Minibinder design against a YdhG-like domain-containing protein

The chemical problem at this site on the YdhG-like domain-containing protein is that greasy and polar groups lie side by side. Strands and their connecting loops present tyrosine, phenylalanine and methionine among histidines and positively charged side chains. A binder has to cover the nonpolar surface while leaving the polar groups with partners or access to water.

Target sequence: MEKEKGLETIDAYIAAFPANVQEKLEKLRAIIRQAEPDVKEKISYQMPTFTLYGKNLVHFAAFKKHIGFYPGASGIANFEEELSAFETSKGTVRFPLEEPIPLDLIGRIVRFRAEENRRKYG

Starting design, a 70-residue minibinder: QLELIRLLLSGDYEKVFEILMKRVNKDDNALIEEIRVAFAELDEAEGEGDGERRRALRRIVEFFERVFNQ

A model of the two together, with the target as the first chain:
């Protein structure tokens, strides 16, 4: 009996979107892993989720017109000026699908969050 | 509603999330994002302490009230 494939892995999650969205999501996934190679991947609450030292680091999710990136409140607050071109909230930022994903900025945010996790839990 | 409260008290947050998301307007991207993040934070709070957990649960109850009172 084959196991039902679903949104239990980031691979399966990404596969559910159109090819152009998949490309952006894979680039986002790649920069997160490059910024911190020790992350672990999972799905939480329908979102690709990355952990470090057993604690949440960042999440992301795709929507019809944007990708949501969720580095938490500190990840947003410490990069507020650099994120000023994007729509943000306390722990979230939206990247329009019609624009390039700011991979270098994302990588820097992930490294910042990784250092926080390392300091707190490492 | 009573089932949701029971699930919250038992800590079955993935099930609560699924029930709430069935009631949310699929085009309300801002609310969807808020709910997803709030549940992820609730999971984090399980390991932190009662104050953090209660604050996180209060946010979930508030989303429940917003969704069911529309």

No binder described here has been made or assayed, and all structures and binding outcomes are computed.

At the start, the binder's Tyr13, Glu14 and Phe17 (helix 2) and Phe39 and Asp43 (helix 3) gather around Tyr45, in a target loop. Also on helix 3, Arg36 meets the target's Gln46 and Met47, Val37 meets its Tyr70, and Glu33 reaches its Phe63, His66, Tyr70 and Arg94. Each round makes one swap in the incumbent, the best design so far, and is judged against it.

Round 1. With E33R, predicted target engagement is comparable to the incumbent's. Glu33, on binder helix 3, hydrogen-bonds to the target's His66 and Tyr70 and forms a salt bridge with its Arg94. Arginine keeps only the contact with target Phe63 and brings a positive charge near Arg94. A new salt bridge between binder Glu14 and target Lys42 may offset these losses. The swap is not kept.

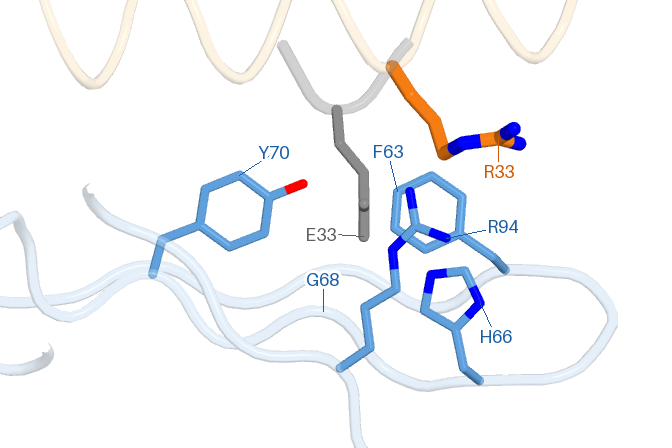
E33R beside target Phe63, His66, Tyr70 and Arg94, with the old side chain in gray, the new one in orange and target residues in blue. Each close-up shows one of several predicted models, with close polar atoms joined by dashes; the description keeps to bonds found in a majority of the models.

Round 2. There is reason to expect that K26P makes binding stronger. Position 26 lies in a binder loop, and neither lysine nor proline has a lasting contact with the target, so contacts do not explain the gain. Proline restricts the backbone and may steady the loop ahead of helix 3. The K26P design becomes the incumbent.

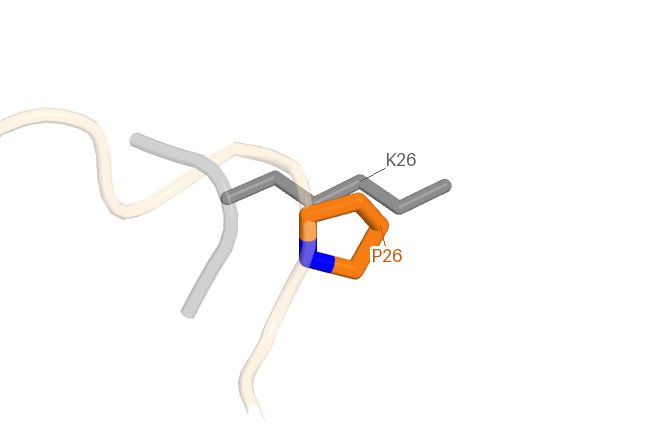
K26P, with no target residue near enough to be drawn.

Round 3. The L7A substitution is predicted to be neutral with respect to affinity. Leu7, on binder helix 1, makes no sustained contact with the target, and neither does alanine. Trimming this side chain apparently takes away nothing the interface depends on. Leu7 stays.

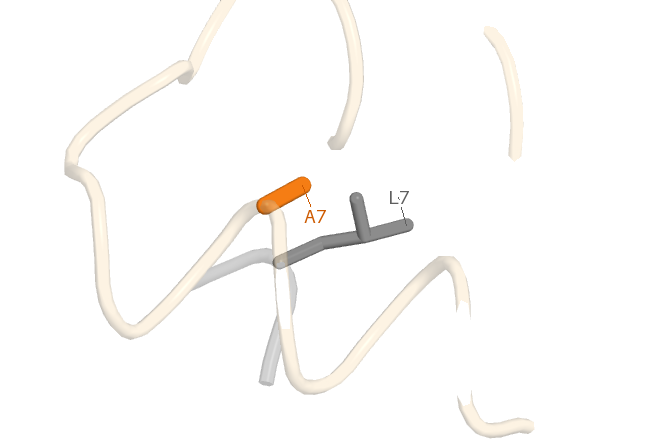
L7A, with no target residue within drawing range.

Round 4. As far as predicted binding goes, F39I is highly detrimental. Phe39, on binder helix 3, rests against target Tyr45. Isoleucine still touches that ring and binder Ala40 now joins it, but binder Arg36 loses its hydrogen bond to target Gln46. A branched aliphatic group probably cannot reproduce the fit of a broad, flat ring against the tyrosine. Phe39 is retained.

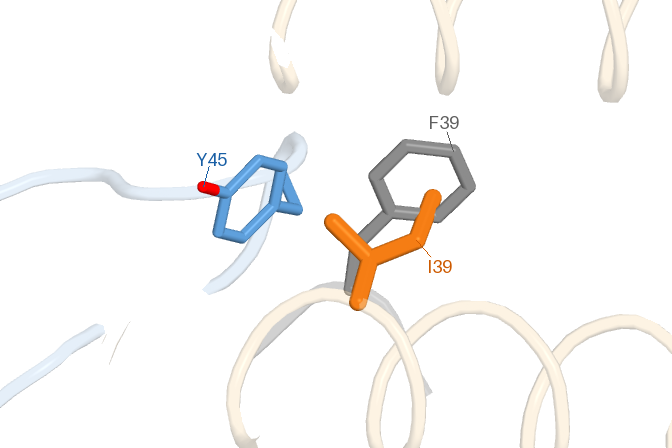
F39I next to target Tyr45.

Round 5. With E33W, affinity for the target is expected to decrease. Tryptophan spreads over the target's Met47, Ala61, Phe63, Gly68 and Thr92, and binder Glu41 comes up against target Tyr70. However, the glutamate's hydrogen bonds to His66 and Tyr70 and its salt bridge with Arg94 are gone. The added nonpolar contact seems not to repay that loss, and the swap is dropped.

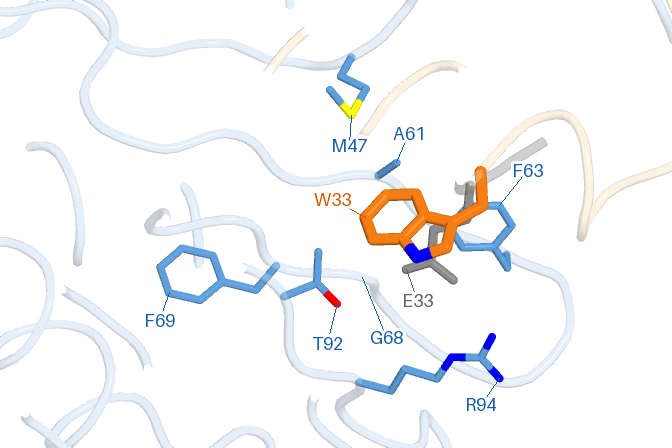
E33W among target Met47, Ala61, Phe63, Gly68, Thr92 and Arg94.

Round 6. The computed forecast is that F39K weakens binding greatly. Where binder Phe39 lies against target Tyr45, the lysine variant cannot be placed on the target with confidence, so its contacts are unknown. A flexible, charged chain is plausibly a poor substitute for a ring that covers the tyrosine. The incumbent stands.

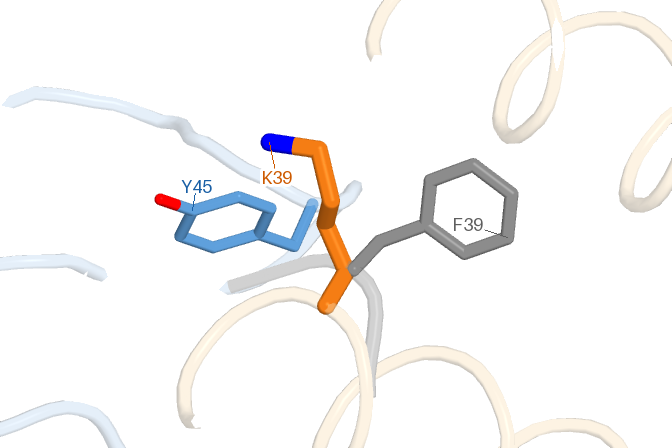
F39K with target Tyr45.

Round 7. The modelled effect of F17A is reduced target engagement. Phe17, on binder helix 2, touches both Tyr45 and Gln46 of the target, whereas alanine reaches only Tyr45. Binder Arg36 gains a hydrogen bond to the Tyr45 backbone, but this apparently does not make up for the loop surface that the ring covered. Phe17 stays.

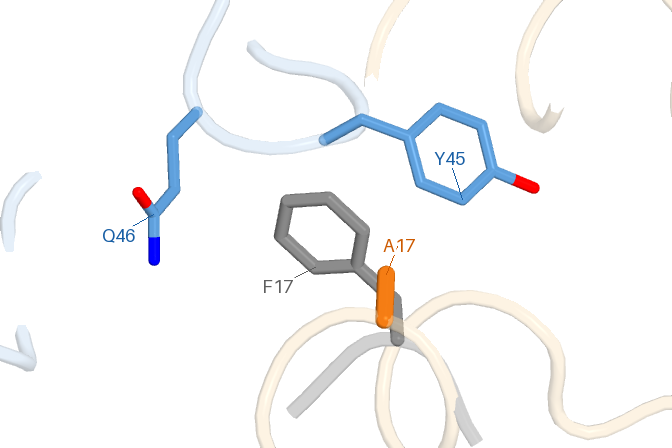
F17A beside target Tyr45 and Gln46.

Round 8. There is reason to expect that F39R makes binding much weaker. The binder's Phe39 ring is again removed from target Tyr45, and as with lysine, no reliable bound arrangement emerges. Arginine can stack on aromatic rings, but there is no sign of that helping here. Since uncharged isoleucine also fares badly, the likely common cause is loss of the phenyl ring. The swap is discarded.

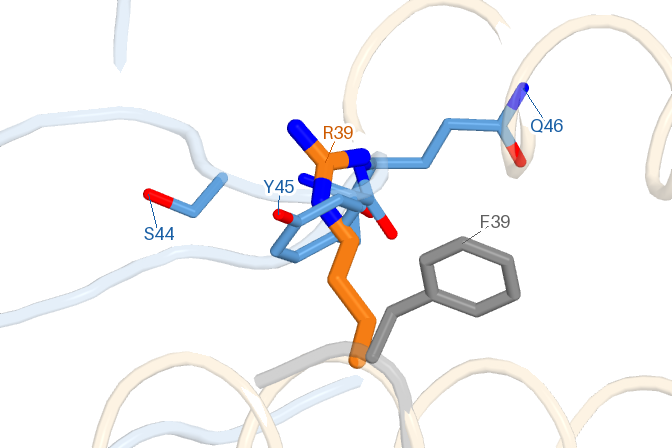
F39R laid onto the earlier design's pose, with target Ser44, Tyr45 and Gln46.

Round 9. The M21T substitution is predicted to reduce affinity. Met21, on binder helix 2, only grazes target Gln46, and threonine has no persistent target contact. So faint a contact is a thin explanation. Threonine is shorter, branches close to the backbone and suits helices less well, so it may also unsettle helix 2. Met21 is retained.

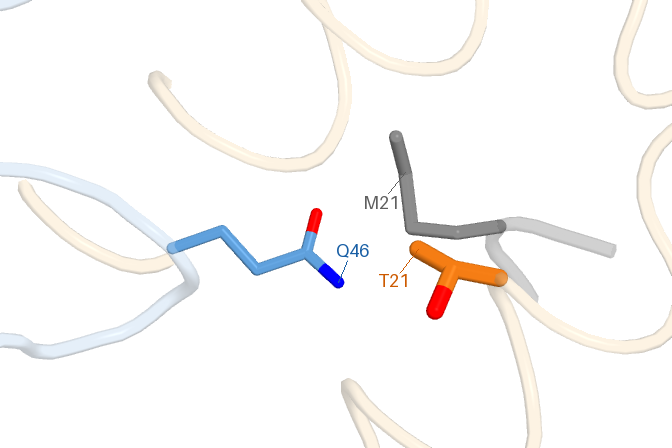
M21T near target Gln46.

Round 10. For predicted binding, E33K is severely detrimental. Lysine still touches target Phe63, but gives up the glutamate's bonds to His66, Tyr70 and Arg94 and puts a like charge near Arg94. Binder Glu14 gains a salt bridge with target Lys42, while binder Tyr13 loses touch with target Tyr45. Repulsion alone cannot explain this outcome, because arginine is tolerated in round 1. The lost Tyr13 contact may contribute, and that earlier comparison also predates Pro26. Glu33 stays.

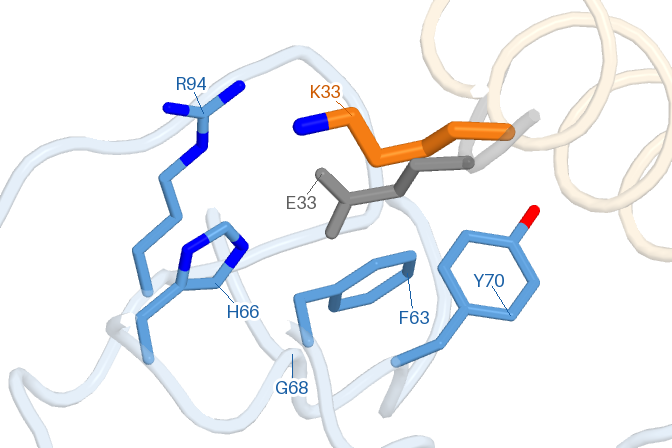
E33K beside target Phe63, His66, Tyr70 and Arg94.

Round 11. In the event of E33S, the models suggest that affinity will probably decrease. Serine only brushes target Phe63 and appears too short to reach His66, Tyr70 or Arg94 as glutamate does. Binder Tyr13 again parts from target Tyr45. A small polar group seems unable to stand in for the carboxylate, and the incumbent is unchanged.

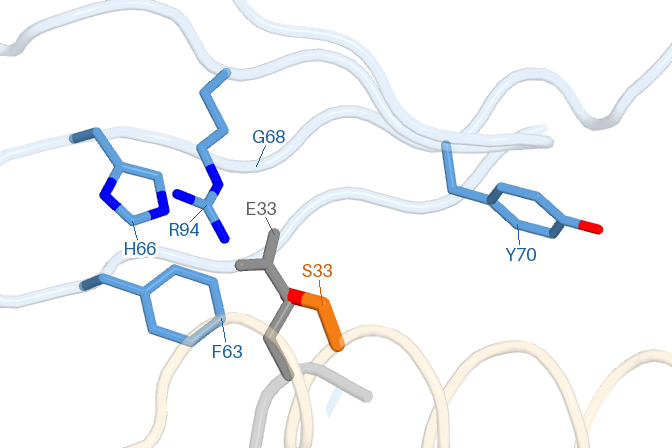
E33S with target Phe63, His66, Tyr70 and Arg94.

Round 12. The computed expectation is that E18F leaves binding about the same. Position 18 is on binder helix 2, next to Phe17, but neither glutamate nor phenylalanine settles against the target there. An extra ring presumably offers little without a surface to cover. The swap is not carried forward.

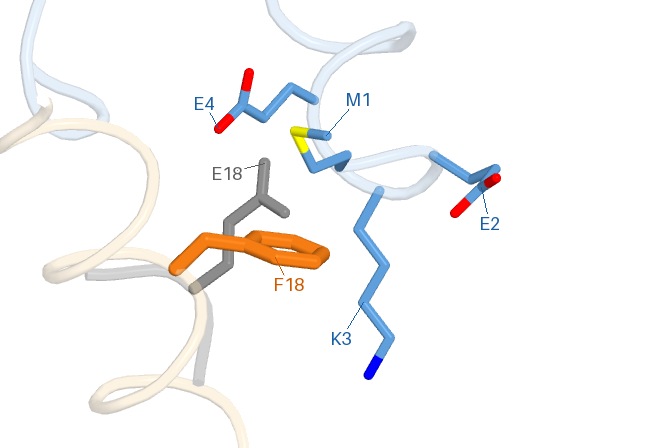
E18F with target Met1, Glu2, Lys3 and Glu4.

Round 13. With R36M, predicted target engagement improves on the incumbent's. Arg36, on binder helix 3, hydrogen-bonds to target Gln46 and lies along Gln46 and Met47. Methionine gives up that bond and nestles against the target's Met47 and Phe63. A flexible, uncharged side chain probably suits this greasy patch better than one whose charge is costly to shield from water. Met36 joins Pro26 in the new incumbent.

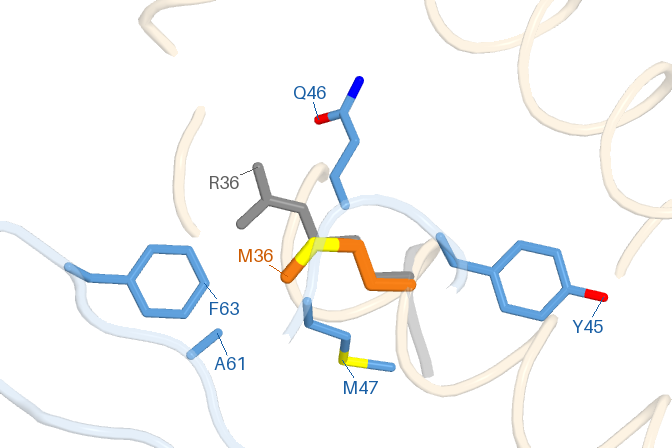
R36M among target Tyr45, Gln46, Met47, Ala61 and Phe63.

Round 14. There is reason to expect that A40L makes binding stronger. Ala40, one helical turn beyond Met36, touches only target His59. Leucine keeps that contact and extends to the target's Tyr45, Met47 and Tyr70, apparently filling a hollow between the loop and the strands. Elsewhere, binder Asn29 gains a hydrogen bond to the backbone of target Lys64. The incumbent now also carries Leu40.

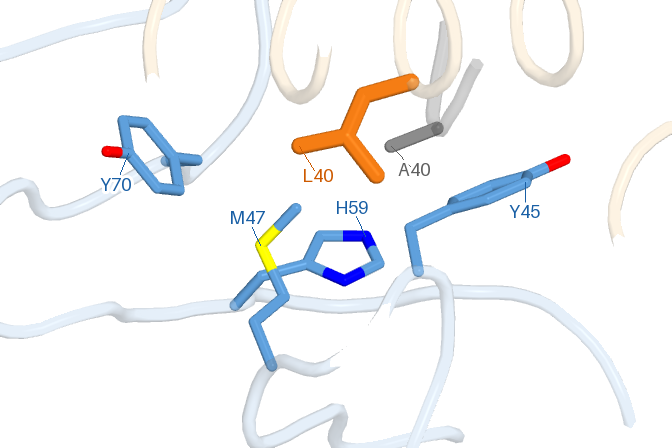
A40L among target Tyr45, Met47, His59 and Tyr70.

Round 15. The L40F substitution is predicted to reduce affinity. At this helix 3 position, phenylalanine retains leucine's contacts with the target's Met47, His59 and Tyr70 but loses Tyr45. Taken with the alanine result, this suggests that shape matters as well as size, with leucine fitting the hollow better than a larger, rigid ring. Leu40 stays.

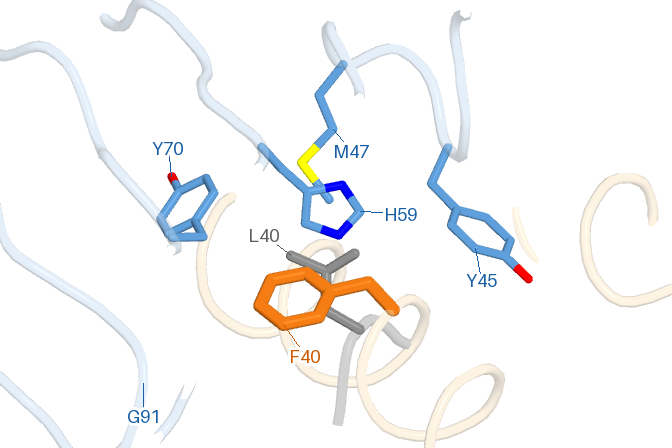
L40F among target Tyr45, Met47, His59 and Tyr70.

Round 16. As far as modelled binding goes, E14Y is detrimental. In the incumbent, Glu14 on binder helix 2 lies against the target's Ser44 and Tyr45 and hydrogen-bonds to the Tyr45 backbone. Tyrosine still touches Tyr45 but trades that bond for one to Ser44. The backbone bond may hold the target loop more effectively, and tyrosine also lacks the negative charge that suits nearby target Lys42. Glu14 is retained.

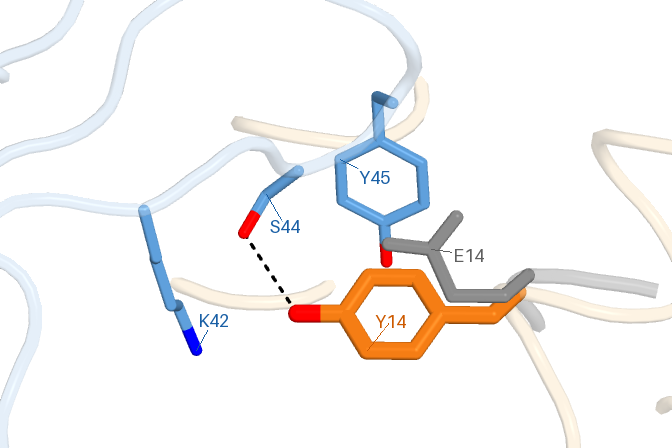
E14Y beside target Lys42, Ser44 and Tyr45.

The best design overall comes from round 14 and carries K26P, R36M and A40L. It is predicted to bind far better than the starting design, and its interface is modelled with confidence.

Final design: QLELIRLLLSGDYEKVFEILMKRVNPDDNALIEEIMVAFLELDEAEGEGDGERRRALRRIVEFFERVFNQ

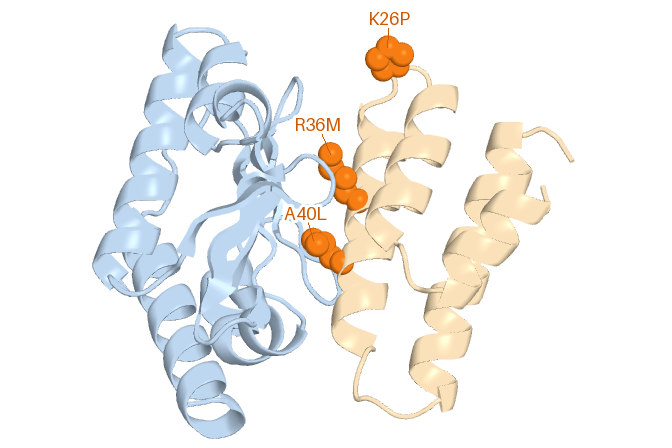
The whole final complex, with the target in pale blue, the binder in pale orange and the side chains that differ from the start as orange spheres.

The predictions favor a binder that encloses the target's Tyr45. They call most strongly for phenylalanine at binder position 39, supported by the ring of Phe17 and by Glu14 bonding to the target backbone. Binder Tyr13 and Asp43 complete this enclosure, though neither is varied here.

Across the target's Met47, His59, Phe63 and Tyr70, the models prefer nonpolar side chains of moderate size: methionine at binder position 36 and leucine at 40, alongside the untested Val37. Facing the target's His66, Tyr70 and Arg94, they favor keeping glutamate at 33, which can accept hydrogen bonds and pair with the positive charge; only arginine performs comparably. Proline in the loop at 26 and methionine at 21 are also preferred, possibly for the binder's own structure, while the swaps tried at 7 and 18 make little difference.

The changes predicted to hurt are isoleucine or a positive charge at 39, lysine, serine or tryptophan at 33, alanine at 17, threonine at 21, and an aromatic ring at 14 or in place of Leu40. Added nonpolar bulk is favored where it fits a greasy patch of the target, and disfavored where it displaces a well-placed carboxylate.